Q: The target is the CRISPR system Cms protein Csm2, from Thermonema: MASYKNTQNSSKGGNKKPPLKLPSGPIDQWKEEALIECSEELAKRSKDVKTNQLRNFFSAVLRIKTDFAASGKYEDVHLALLMLKPKLAYAAGRNEDVGNFADDMREVVEATLKAGNEEGLKRFFLFVESVVAYHKCYGSDN

The starting minibinder is: MTRLERFEKALDAGDLEGLMDVLRDYMAGYRASGGSDERLYRILRMLVRELFEIAEALAPKLTPEERAELERQRREIRAIEEEAERLHRAN

Predicted structure:
Amino acid sequence: MASYKNTQNSSKGGNKKPPLKLPSGPIDQWKEEALIECSEELAKRSKDVKTNQLRNFFSAVLRIKTDFAASGKYEDVHLALLMLKPKLAYAAGRNEDVGNFADDMREVVEATLKAGNEEGLKRFFLFVESVVAYHKCYGSDN
Amino acid sequence: MTRLERFEKALDAGDLEGLMDVLRDYMAGYRASGGSDERLYRILRMLVRELFEIAEALAPKLTPEERAELERQRREIRAIEEEAERLHRAN
Repeated sequence: MASYKNTQNSSKGGNKKPPLKLPSGPIDQWKEEALIECSEELAKRSKDVKTNQLRNFFSAVLRIKTDFAASGKYEDVHLALLMLKPKLAYAAGRNEDVGNFADDMREVVEATLKAGNEEGLKRFFLFVESVVAYHKCYGSDN
Repeated sequence: MTRLERFEKALDAGDLEGLMDVLRDYMAGYRASGGSDERLYRILRMLVRELFEIAEALAPKLTPEERAELERQRREIRAIEEEAERLHRAN
């Protein structure tokens, strides 16, 4: 399960979008404006993905934020952050429409893991919250 | 290799038994604390929840032999959960 892969080559057909363009490097090195702009673009690209298809992912992010607020230590939530990757894979496995979002968001999780610090987590939370906010503007569900 | 590096490697490989090895390691640390380490307890609760979700996601696609192994793994995760809860309540 942990190794969900795309098995289609582009020449054989498929619905895969190009990867979301993200800044290089750990998320704590991204410019704040680029972070917000990327979150808006992810929401636009994902306007047809319904929020309930990602409920487990968003709930997990909120739990990480709550736990981090209580302890203040990155190390205390590092494992929960890693677990976001399989949650995205599971969401994509249940609904193909989620696949592009899951791939793009996984890259953001990886940039957060590369930062490995409190600042990176705060930026990750800002990114996810911005995606949700923009999705309410662009998306087709409530 | 660190506990976190082992966890990430097992996760990338889709290796539920490897993930459970890390859970066992965290539980051993919690047991050594006598159940007083709230940080380890929170980590254990989170890991148990997540590993049950992984197990549920795997089950529909398994052969009978693989499903029998998954049931053994689920029983062990539950046993660890129950032991952690008992230790926590005793503190």

A: Every structure and binding effect discussed here is computed, not measured.

Q: The starting design has no reliable pose, so its residues have no assignable contacts. Say we engineer E53→V into the binder's third helix. Gain, loss, or no real change in binding?

A: A predicted loss. A charged side chain becomes a branched, nonpolar one, but the pose remains uncertain, so contacts offer no explanation. The starting design stays the parent.

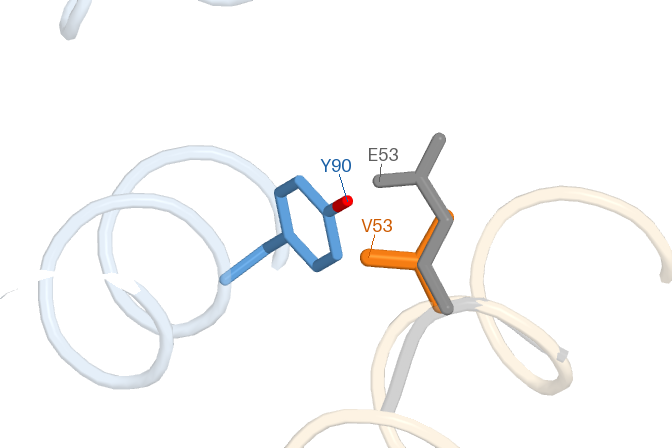
E53→V near target Y90, with the old binder laid onto the new pose, the old side chain gray, the new one orange and target residues blue. The close-ups each come from a single predicted structure, whose polar contacts are dashed; a bond that most other predictions lack is treated as absent in the text.

Q: Explain what L47→M, in the same helix, does to binding.

A: It leaves predicted binding about unchanged. The methionine settles against target L79, and one flexible hydrophobic residue plausibly stands in for another. The substitution is not kept.

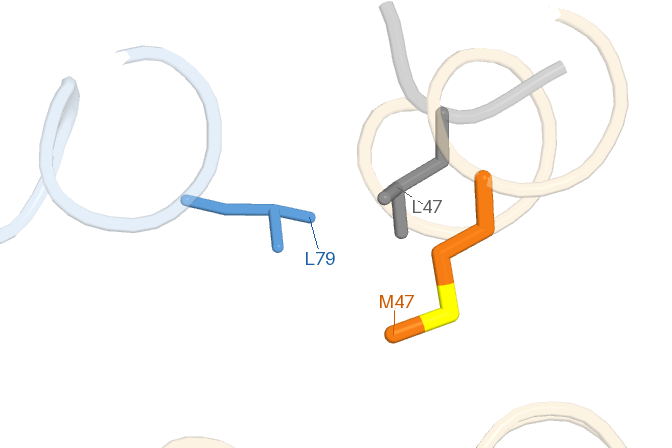
L47→M with target L79.

Q: Quick sanity check on L47→Y at that position: gain, loss, or wash?

A: Loss, in the prediction, with no dependable pose. The position may tolerate leucine or methionine better than a bulky ring with a hydroxyl, though no contacts confirm that.

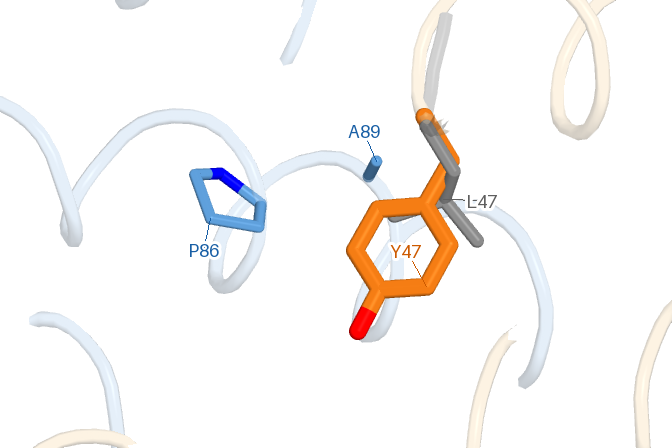
L47→Y near target P86 and A89, with the old binder laid onto the new pose.

Q: Say we put E8→G into the binder's first helix, where the glutamate has no known partner. Gain, loss, or no real change?

A: A computed loss, and the binder still finds no clear placement. Glycine tends to destabilize helices, which could be the cause.

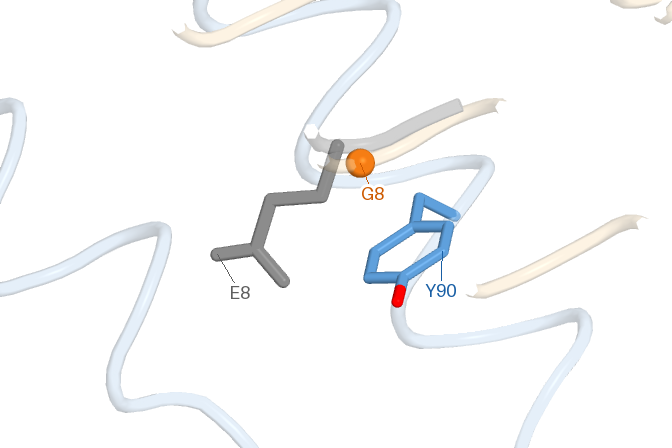
E8→G near target Y90, with the old binder superposed on the new pose.

Q: Explain what M46→S and L47→G do together, at neighboring third-helix positions with no established contacts.

A: They impair predicted binding, and the pose stays unresolved. Both remove hydrophobic surface and may weaken the helix, but their effects cannot be separated.

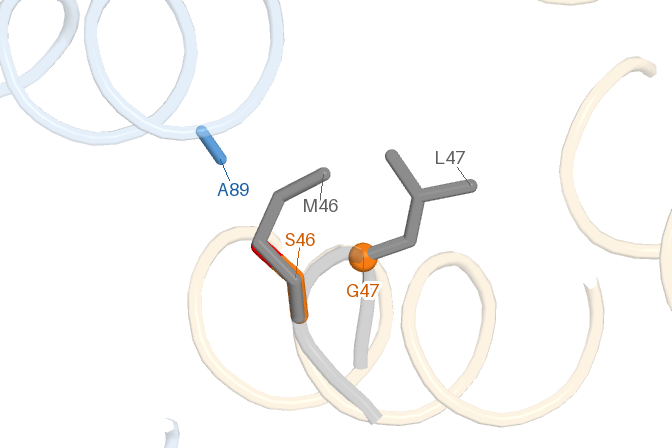
M46→S and L47→G near target A89, with the old binder laid onto the new pose.

Q: Quick check on I54→Y in the third helix plus K61→Y in the following loop, neither with a known partner: gain, loss, or wash?

A: A large predicted gain, and this design becomes the parent. Binder Y54 lies against target M83, P86 and Y90, while Y61 only grazes target G93 and R94. A broad ring covering that largely nonpolar patch could anchor the binder, but the substitutions arrive together, so neither can take the credit alone.

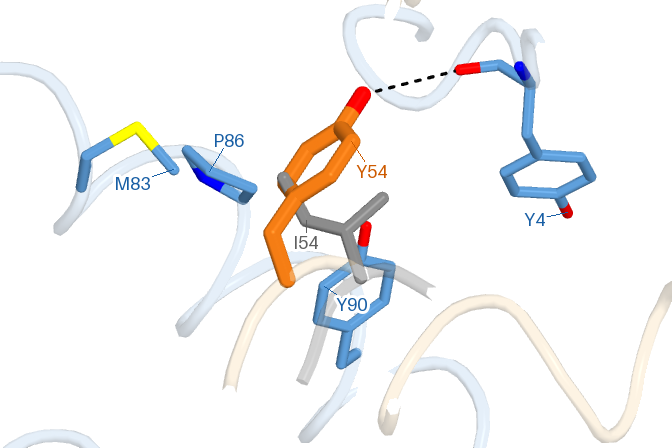
I54→Y with target Y4, M83, P86 and Y90.

Q: Binder D12, in the first helix, has no lasting contact with the target. Say we introduce D12→Y. Gain, loss, or no real change?

A: A large computed loss. The tyrosine finds no steady partner either, and the salt bridge between binder E50 and target R63 disappears. That suggests an indirect disturbance of the interface, by an unclear route.

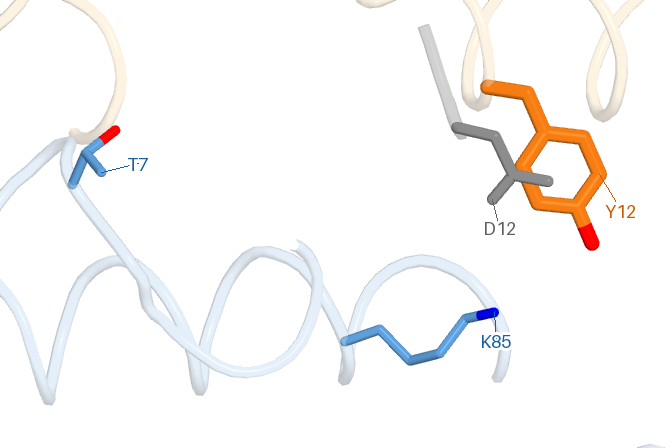
D12→Y with target T7 and K85.

Q: Binder E17, in the second helix, also lacks a steady partner. Explain what E17→R does.

A: It greatly impairs predicted binding. The arginine brushes target M1 and A2, and binder L58 comes to rest on target Y90. Those contacts don't explain the decline, though the charge reversal might upset the binder's own electrostatics.

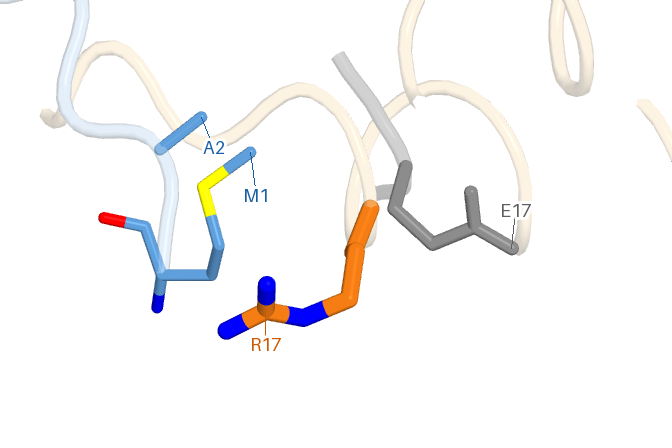
E17→R with target M1 and A2.

Q: In the third helix, binder R42 forms a salt bridge with target D76. Binder E50 pairs with target R63 and K87 and packs against A80 and M83. Sanity check on R42→H with E50→L: gain, loss, or wash?

A: A large predicted loss, and the pose is no longer reliable. Histidine is mostly neutral and leucine cannot pair with a charge, so the design probably gives up charge matching on both the acidic and basic parts of the site. Which substitution costs more is unknown.

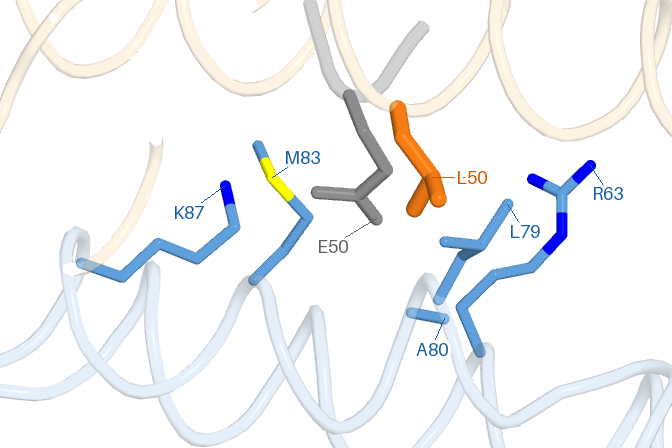
E50→L with target R63, L79, A80, M83 and K87.

Q: Binder L58, late in the third helix, only skims target Y90. Say we make L58→V. Gain, loss, or no real change?

A: A predicted loss, even though valine packs more closely on Y90. The contact doesn't account for that. Valine is less suited to a helix than leucine, which may outweigh it.

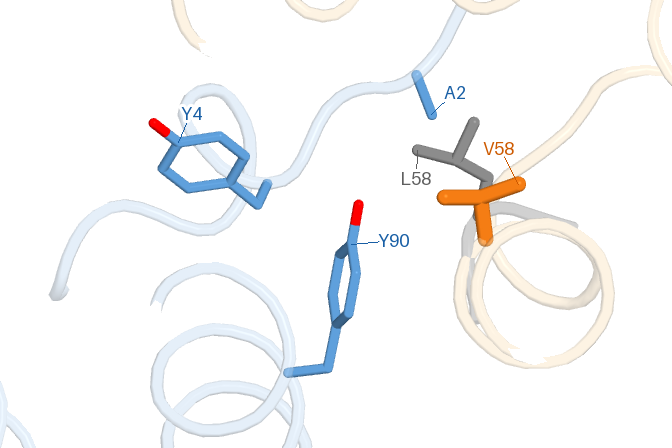
L58→V with target A2, Y4 and Y90.

Q: Binder R39, in the third helix, lies against target D76 and forms a salt bridge with it. L70, in the fourth, makes no steady target contact. Explain what R39→K with L70→M does.

A: The pair sharply impairs computed binding. Lysine keeps the salt bridge but loses the packing, and M70 stays off the target. Binder E8 gains a bridge to target K85 but also nears the like-charged target E110. Arginine's broad end may suit D76 better, although the methionine could equally be responsible.

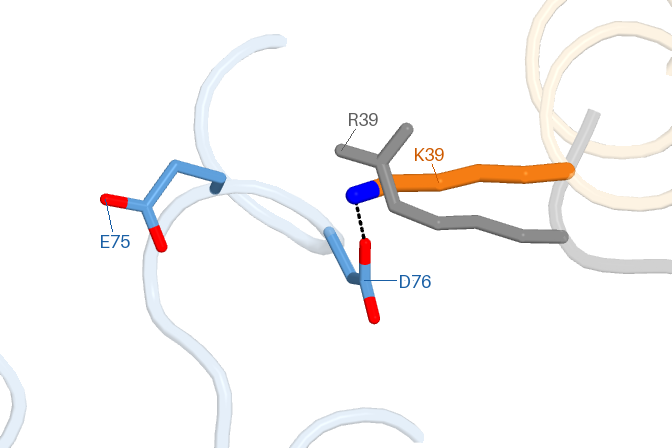
R39→K with target E75 and D76.

Q: Binder A57, in the third helix, rests on target Y90. Quick check on A57→M: gain, loss, or wash?

A: Gain, as modelled, and this is the new parent, carrying both tyrosines forward. Methionine keeps Y90 and also reaches target P86 and K87. Its long, flexible side chain likely fills space that alanine leaves open, apparently outweighing a lost contact between binder L4 and target L79.

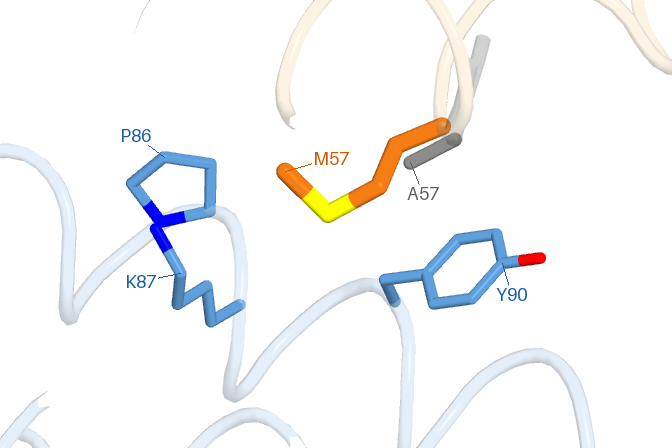
A57→M with target P86, K87 and Y90.

Q: Binder L4, in the first helix, now packs against target H78. Say we engineer L4→A. Gain, loss, or no real change?

A: A predicted gain, so this design becomes the parent. Alanine only lightly touches target H78, L79 and L82, while binder E8 gains a salt bridge with target K85. The smaller side chain may let the first helix seat more comfortably.

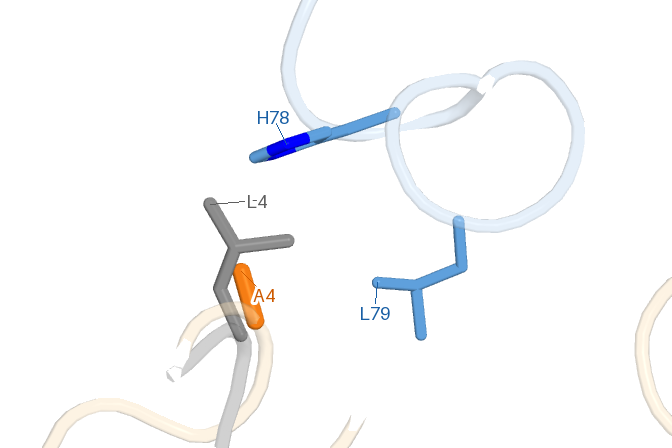
L4→A with target H78 and L79, the old binder laid onto the new pose.

Q: Binder L62, in the loop after the third helix, has no steady contact with the target. Explain what L62→E does.

A: It leaves predicted binding essentially unchanged. Glutamate makes no lasting contact either, so the new charge probably lies clear of the interface. The parent keeps its leucine.

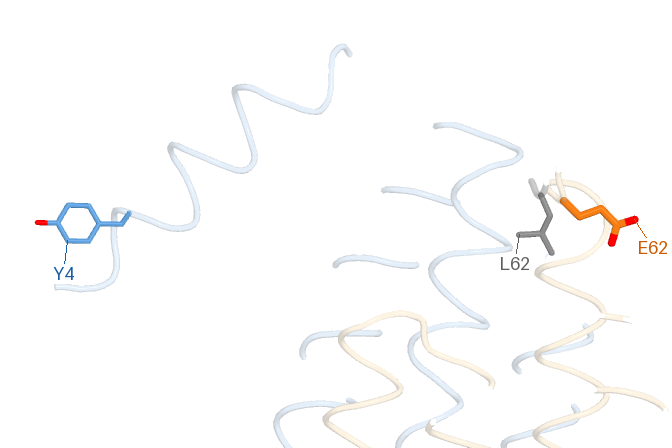
L62→E with target Y4.

Q: Binder Y54 packs against target M83 and P86 in the parent. Sanity check on Y54→R: gain, loss, or wash?

A: A large computed loss. Arginine holds on to M83 but not P86, and binder M57 loses P86 too. New salt bridges from binder R42 to target D76 and binder R49 to target D67 don't compensate, nor does binder M46 meeting target L79. The patch seems to prefer a flat aromatic ring to a flexible, charged chain.

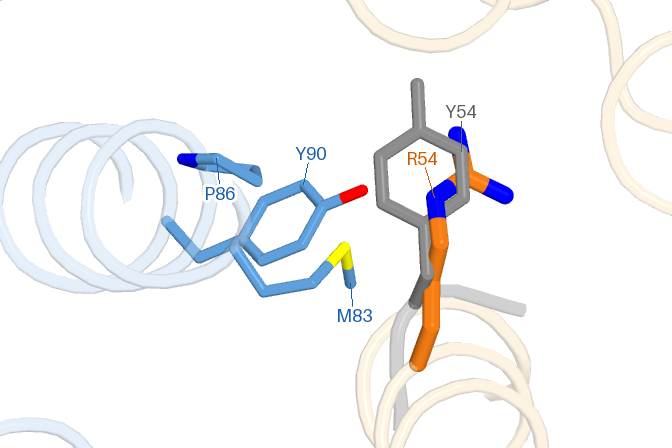
Y54→R with target M83, P86 and Y90.

Q: Binder E66 and Q73, in the fourth helix, have no steady target partners. Say we introduce E66→M and Q73→M. Gain, loss, or no real change?

A: A predicted loss. Neither methionine engages the target. Elsewhere, binder R42 pairs with target D76 and binder M46 meets target L79, while binder E8 approaches the like-charged target E110. That repulsion or the added nonpolar surface might be the cost, but the contacts don't settle it.

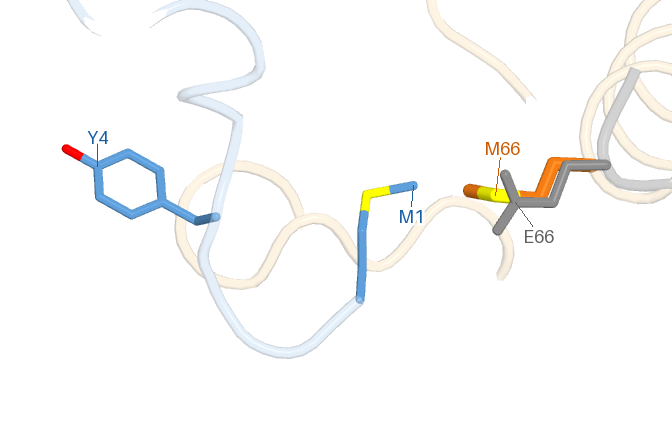
E66→M with target M1 and Y4.

Q: Binder G14, in the loop between the first two helices, makes no lasting target contact. Explain what G14→H does.

A: It leaves computed binding about the same. Histidine gains no steady partner, and the loop appears to tolerate it. The parent stands.

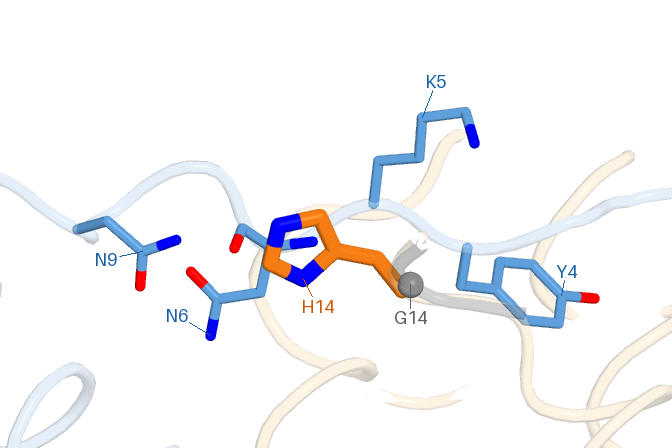
G14→H with target Y4, K5, N6 and N9.

Q: Which design comes out best overall?

A: The one carrying L4→A, I54→Y, A57→M and K61→Y. It has a confidently modelled interface and is predicted to bind far better than the starting design.

Its sequence is: MTRAERFEKALDAGDLEGLMDVLRDYMAGYRASGGSDERLYRILRMLVRELFEYAEMLAPYLTPEERAELERQRREIRAIEEEAERLHRAN

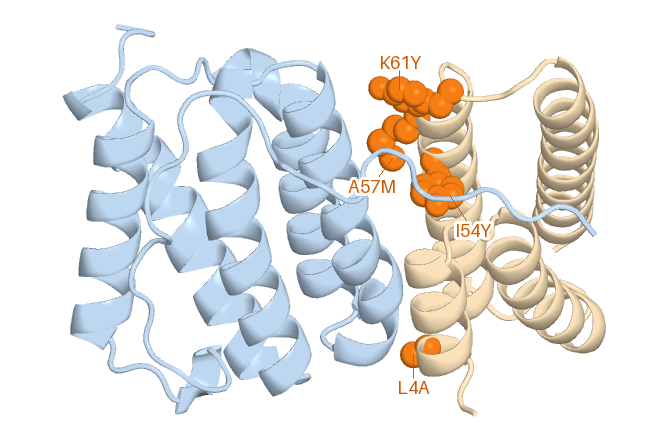
The final complex, with the target pale blue, the binder pale orange and the side chains that differ from the start as orange spheres.

Q: What does this target want from a binder?

A: The predictions favor nonpolar cover over the target's helical surface from L79 to Y90. At binder position 54 they favor an aromatic ring on target M83 and P86, and at 57 a long, flexible hydrophobic chain reaching P86, K87 and Y90. Binder F7, L11, Y26, M46 and L47 extend that cover across target L79, A80, L82, M83 and P86, with I43 against D76. A small residue is favored at binder position 4.

Around this patch, the modelled interface uses complementary charges. Acidic binder E50 and E53 pair with target R63 and K87, binder E8 pairs with target K85, and binder R39 pairs with target D76. The match is imperfect, since R39 also sits near target K73 and binder R49 lies against target R63.

The predictions argue against arginine at binder position 54, tyrosine at 47, valine at 58, glycine within the helices and stripping charges from the interface. They also caution against treating helical positions away from the target as free to change: D12→Y and E17→R both bring large computed losses, while the loop substitutions at 14 and 62 make little difference.